The starting design is an 85-residue helical minibinder set against a COQ10 START domain-containing protein from Actinomycetes.

Target: MRKPVTTVQRTAEIAATPAALIDIMLNVADHHTWQREIERIDLLETDAGGRPALAKVHVSAMGQKASYTVRYAYTSPTSFEYHLVEGDLMTSSDFTFSADPVGVDSSRVTVSQALTVSWPLPGFMVDQLTLKGVKDMLKALAARAEAAATSSS

Starting binder: SDKKFKKLLKKIFAYILKQYSKSSDKKKIKKKVKKFLKKQRKKFDLSEKKARWLMAAVLIFIESDEFNKSVTKKLKKYMKKELQQ

Modelled complex:
């Protein structure tokens, strides 16, 4: 019997086109420049179109290092998922991303994350850690998108 | 489930609650709890990697915007539930 999993979902309006946001998210080599906890992402496999298929994420938080491997699945030109293959501390991790246009140069970004861990932390604690990660990522993405627009004069 | 791991969690949560009762200043709570966690590290019955990540998870939990009076009530409830069968 599987344990219940709570999915954390958040939306944000970000001043960039869906295509620009997907490009930022799929440029895994650059994530360390705009996400504080990412040390690097190793691109292990690409699909036929050259998009990430399998990646190993190296994170550092509060001076502690971990890594995990995720597999990508593409659900539309402006949406994708990735799912845990293996990694430290987690028994499952499921991430979804979608961007929908809401203006000429703006999008509604919806992300969700479901996370289970390998030892018995309280569910509310896991939920709050997951929520913080999603909120931090959305804030960083908005800042990255704004910086990219400013420098592309 | 590991009874020893749950006893460790109770110690950590009790310490968090104690510090919160003295001050709701997150910087003060985080500093005191970090010091406490370093002292308790030898008592972790986990791999070194998992023990380090437990410490990080606790500190991130305190740092989050959602760490407030409502969360301390959830902590108390969790600890009370673990004393029941």

Binder helices 1 and 4 flank a greasy stretch of the target, W119 to M125. Helix 3 runs from the target's Q64 and L89 toward its helix carrying Q128 and K132, while binder K49 and E66 form salt bridges with target D88 and K135. All structures and binding effects here are computed estimates that experiments would have to confirm.

## Mutant 1: F61D

Binder F61, in helix 3, lies against target F124, M125 and Q128. Once it becomes aspartate, binding is expected to decrease relative to the baseline, our starting design. D61 keeps M125 and Q128 but loses F124. A short, charged side chain is probably a poor substitute for a ring on this oily surface.

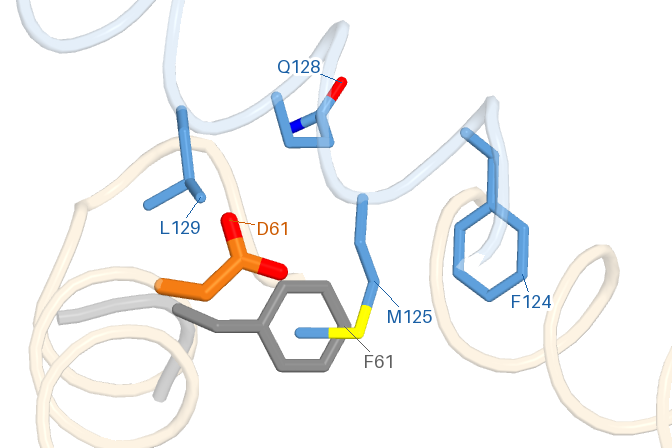
F61D beside target F124, M125 and Q128, with the old side chain gray, the new one orange and the target blue. Each close-up shows one of several predicted models, with close polar atoms joined by dashes; some don't hold up in repeat predictions, and the text doesn't count them.

## Mutant 2: L9W, F13P, I60Y

In helix 1, binder L9 touches target L121, and F13 touches P122 and M125. In helix 3, I60 meets target M62, L129 and K132. The modelled interface after these swaps is plausibly about as stable as before, and the baseline stays. The binder shifts, W9 hydrogen-bonds to the target's L121 backbone, and the salt bridge to target K135 disappears. Gains and losses may cancel.

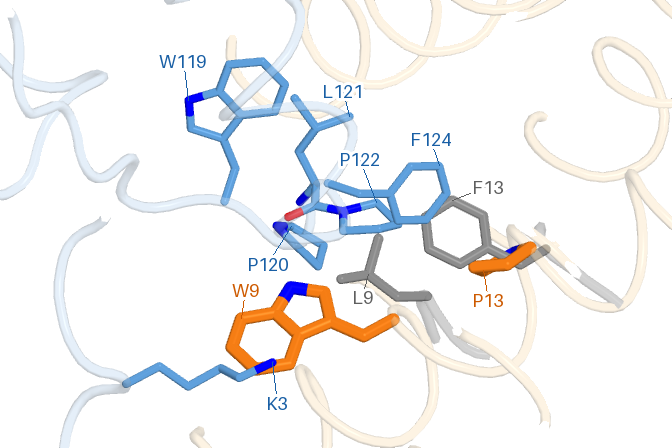
L9W and F13P near target P120, L121, P122 and F124, with the old binder overlaid on the new pose.

## Mutant 3: K49R

Binder K49, in helix 3, pairs with target D88. Per the model, arginine probably leaves affinity about the same, so lysine stays. R49 keeps the salt bridge, suggesting that either positive side chain serves.

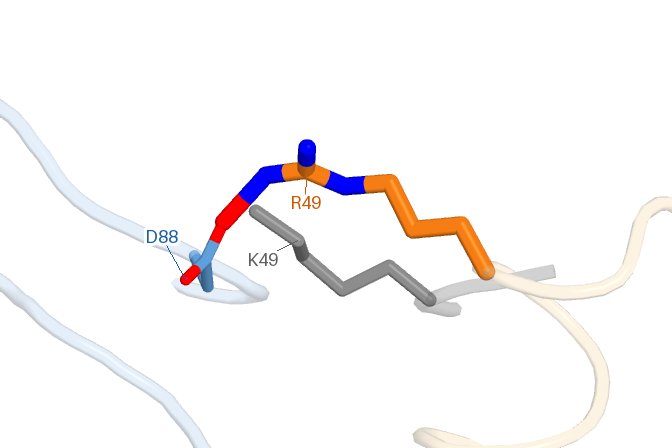
K49R beside target D88.

## Mutant 4: A57R

Binder A57, midway along helix 3, only grazes target M125 and L129. With arginine there, the binder is predicted to bind far less avidly. No reliable pose emerges. A long, charged side chain likely cannot fit among these hydrophobic neighbors.

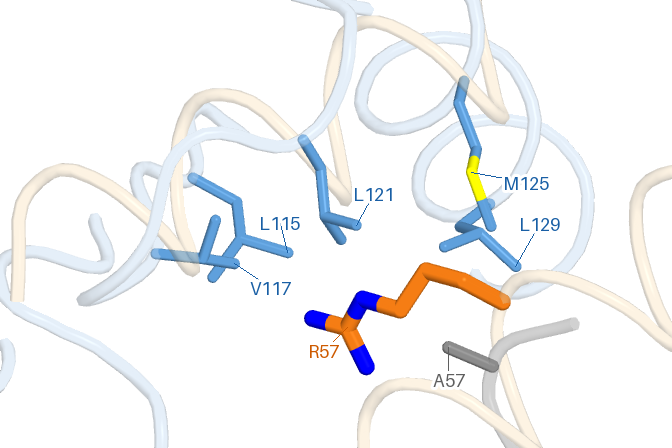
A57R overlaid on the earlier design's pose, near target L121, M125 and L129.

## Mutant 5: L54V, A57M, D65G

Binder L54 rests on target W119, A57 skims M125 and L129, and the loop residue D65 brushes K135. With all three swapped, binding is expected to fall below the baseline. V54 retains W119, M57 reaches W119 and L129, and G65 has no lasting contact. Crowding at 57 or a floppier loop could be responsible.

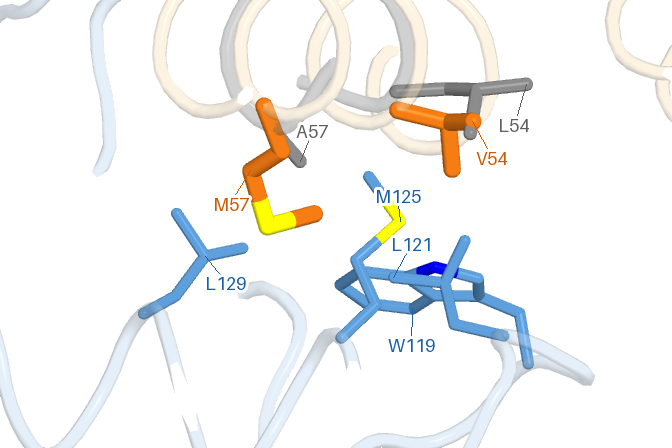
A57M and L54V near target W119, L121, M125 and L129.

## Mutant 6: R52Y, W53Y, A56E

Binder R52 and A56 touch target Q64, while W53 spreads over V59, Q64, K65, A66 and L89 and hydrogen-bonds to the K65 backbone. The modelled interface after these swaps is plausibly about as stable, leaving the baseline in place. In a shifted pose, Y53 moves to target L89, M90 and W119, and Y52 takes over much of the vacated surface. Y52 also hydrogen-bonds to target E37, though repulsion between E37 and binder E56 may offset that.

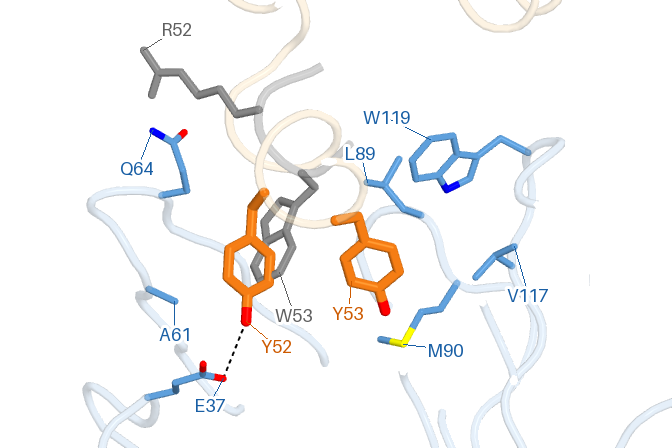
W53Y and R52Y near target E37, Q64, L89, M90 and W119.

## Mutant 7: F5Y, F13D, F61V

Binder F5 covers target W119 to L121, F13 covers P122 and M125, and F61 covers F124, M125 and Q128. Per the model, these swaps probably lower affinity sharply. Y5 hydrogen-bonds to the target's P120 backbone but leaves W119 and L121, D13 puts a charge against F124, and V61 loses F124. Thinner hydrophobic coverage is the likely cost, though no one swap can be blamed.

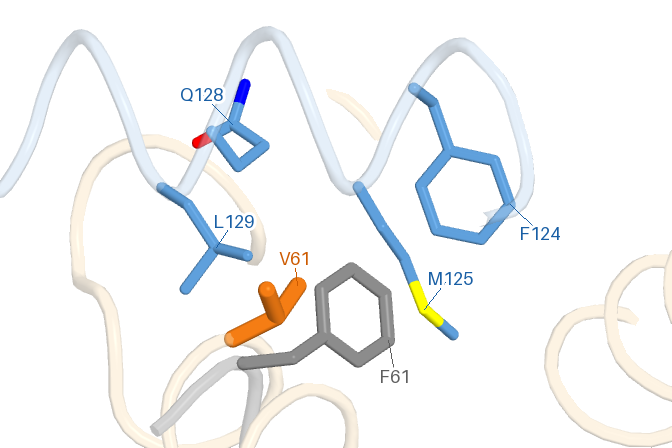
F61V beside target F124, M125, Q128 and L129.

## Mutant 8: I60L

Binder I60 sits against target M62, L129 and K132. With leucine, the binder is predicted to bind more avidly, and this becomes the baseline. L60 trades M62 for Q128, and the pose shifts so that binder D2, L9 and F13 gain target P120, P122 and F124, respectively. Leucine branches farther from the backbone and favors helices, which may let the binder settle better.

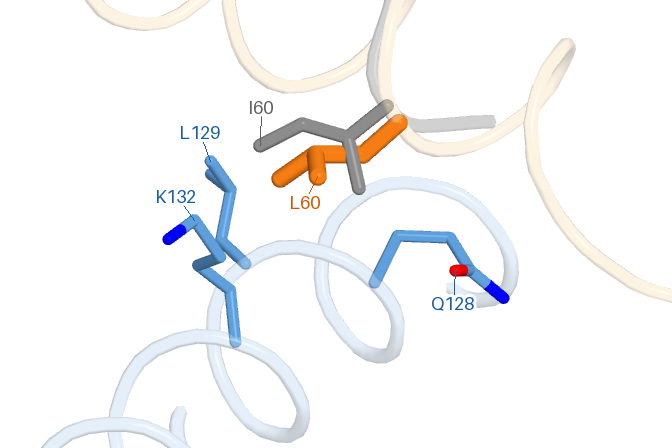
I60L near target Q128, L129 and K132, with the old binder overlaid on the new pose.

## Mutant 9: F5L, A57S, Y78R

In the new baseline, binder F5 contacts target W119 to L121, A57 contacts M125 and L129, and Y78, in helix 4, contacts P122 and F124. After these swaps, binding is expected to drop steeply. L5 loses L121, S57 loses L129, and R78 scarcely reaches F124. Removing two rings and adding polarity probably leaves the greasy stretch poorly covered.

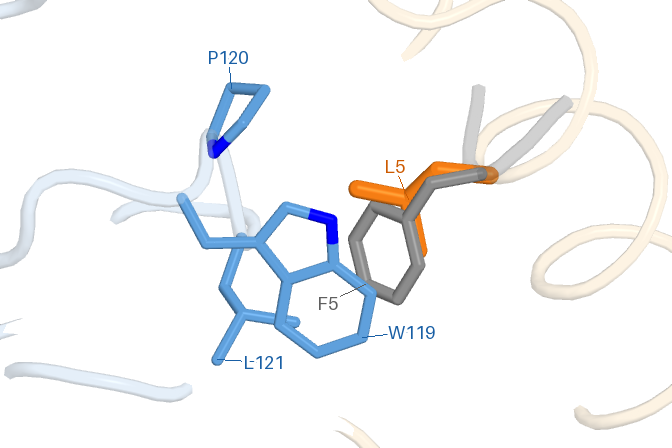
F5L beside target W119, P120 and L121.

## Mutant 10: K50D, L54A, E66S

Binder K50, in helix 3, lies on target L89 and W119. L54 lightly touches target W119, L121 and M125, and E66 brushes F124 and Q128. With these swaps, the modelled interface is plausibly much less stable. S66 gains a hydrogen bond to target Q128, but D50 hardly reaches W119 and helix 1 loses contacts along P120 to P122. Shrinking L54 may remove support there, though its effect isn't isolated.

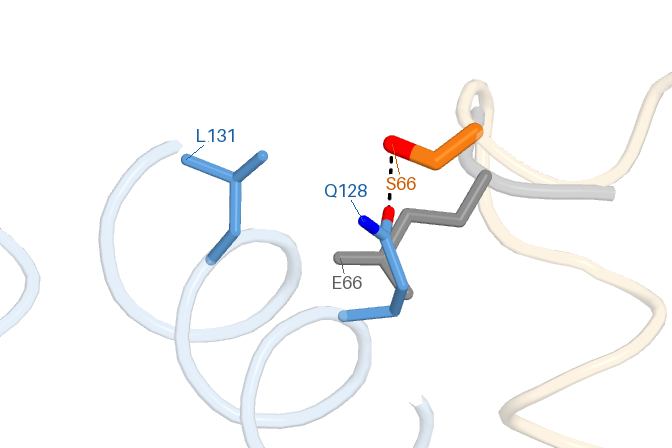
E66S near target Q128 and L131, with the old binder overlaid on the new pose.

## Mutant 11: F13W, E48R, A57T

Binder F13 touches target P122, F124 and M125, E48 skims Q64, and A57 meets M125 and L129. Per the model, this trio probably cuts affinity substantially. W13 trades F124 for L121, R48 finds no stable partner, and T57 makes only glancing contact. Added bulk at 13 or 57 may push the binder out of position.

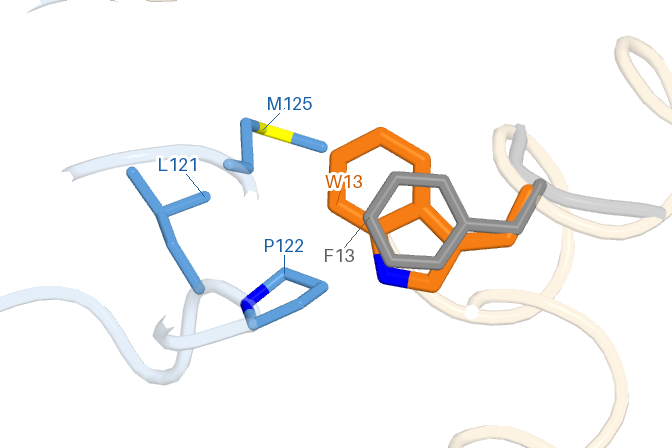
F13W near target L121, P122 and M125, with the old binder overlaid on the new pose.

## Mutant 12: V58D

Binder V58, in helix 3, rests against target M125. With aspartate, the binder is predicted to bind much less avidly, and no dependable pose is found. Burying a charge beside methionine is likely costly and could also disturb the binder's fold.

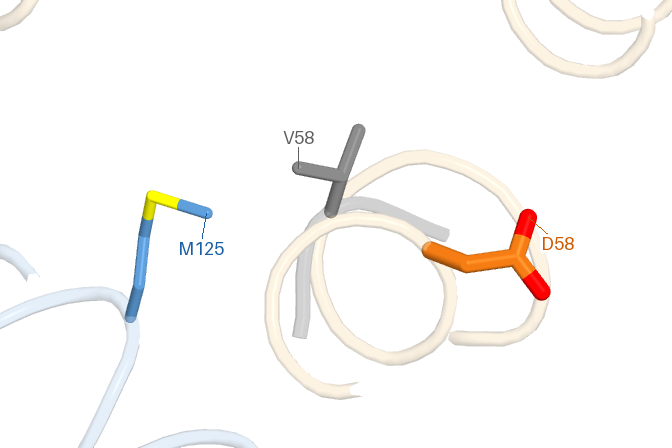
V58D overlaid on the earlier design's pose, beside target M125.

## Mutant 13: S64Q

Binder S64, in the loop after helix 3, just brushes target Q128. Once it is glutamine, binding is expected to decrease greatly. The new side chain rests on Q128, but the pose shifts and binder D2, F13 and K50 lose target P120, F124 and L89, respectively. The loop may need a small residue, though the contacts don't explain so large a drop.

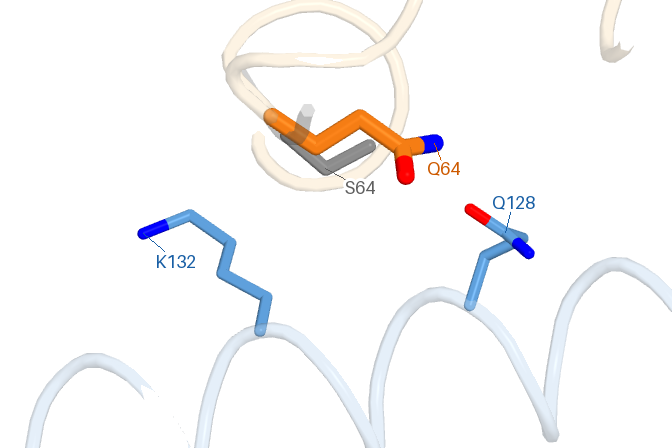
S64Q near target Q128 and K132, with the old binder overlaid on the new pose.

## Mutant 14: K50V

Binder K50 lies along target L89 and W119. The modelled interface with valine is plausibly about as stable, so the baseline holds. V50 makes no persistent contact and the pose adjusts, suggesting that the lysine's packing is dispensable.

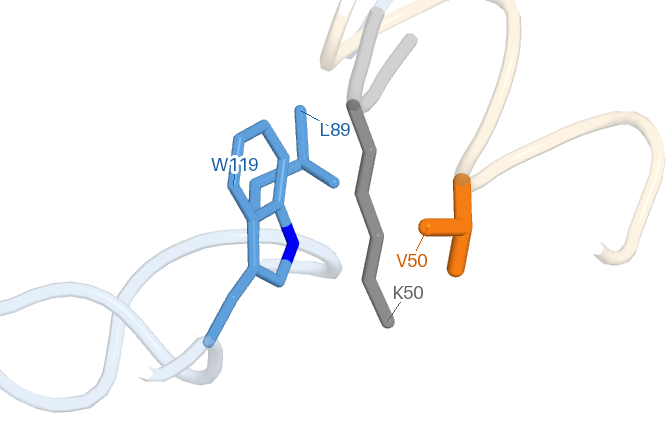
K50V near target L89 and W119.

## Mutant 15: L9I

Binder L9 touches target P122. Per the model, isoleucine probably lowers affinity. I9 keeps that contact, but the binder shifts and its K50 leaves target L89 and W119. Branching next to the backbone may suit helix 1 less well, though the contacts offer no clear explanation.

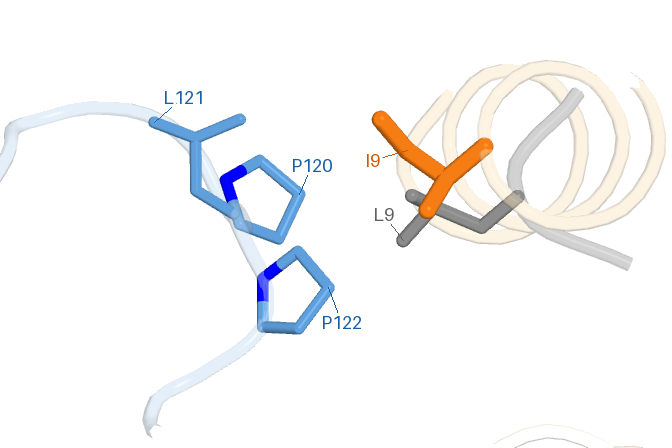
L9I beside target P120, L121 and P122.

## Mutant 16: K50D, L75I, K81E

Binder K50 contacts target L89 and W119. In helix 4, L75 touches target F124, and K81 has no regular partner. With these swaps, the binder is predicted to bind more avidly, and they join the baseline. D50 keeps W119, I75 keeps F124, and E81 stays out of contact. Binder W53 shifts toward target Q64 and regains its hydrogen bond to the K65 backbone. That may help, but no swap earns sole credit, and K50D also appeared in the much poorer mutant 10.

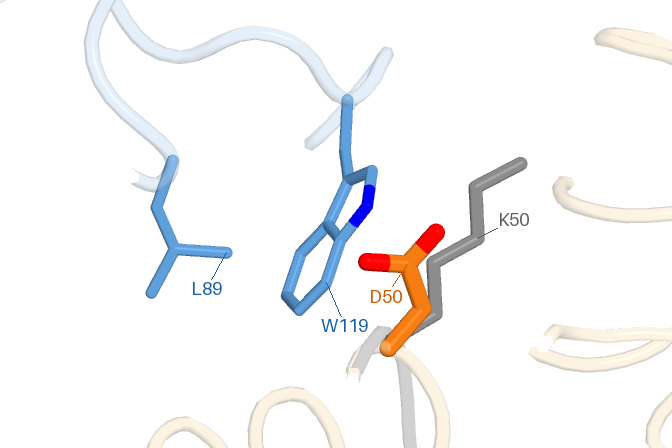
K50D near target L89 and W119, with the old binder overlaid on the new pose.

## What this target wants

The best design carries K50D, I60L, L75I and K81E. It has a confidently modelled interface and is predicted to bind far better than the start.

Final binder: SDKKFKKLLKKIFAYILKQYSKSSDKKKIKKKVKKFLKKQRKKFDLSEKDARWLMAAVLLFIESDEFNKSVTKKIKKYMKEELQQ

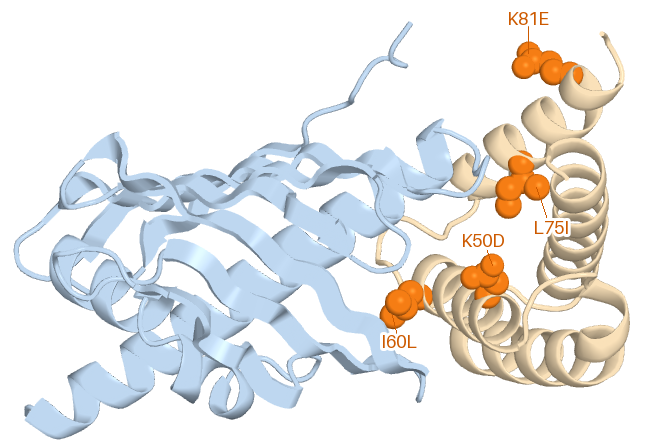
The final complex, with the target pale blue, the binder pale orange and the changed side chains as orange spheres.

The predictions favor hydrophobic coverage of target W119 to M125, supplied by binder F5, L9, F13, F61, I75 and Y78. They prefer leucine to isoleucine at binder positions 9 and 60, with an aromatic at 53 near target L89. Around the edge, the favored design pairs binder K49 with target D88, E63 with R36, and D65 and E66 with K135. Position 49 also accepts arginine, and 50 can do without lysine.

The predictions argue against charge at binder positions 57, 58 and 61, and against lengthening S64 to glutamine. Alanine looks safest at 57, since every mutant replacing it fared worse, though only arginine was tried alone.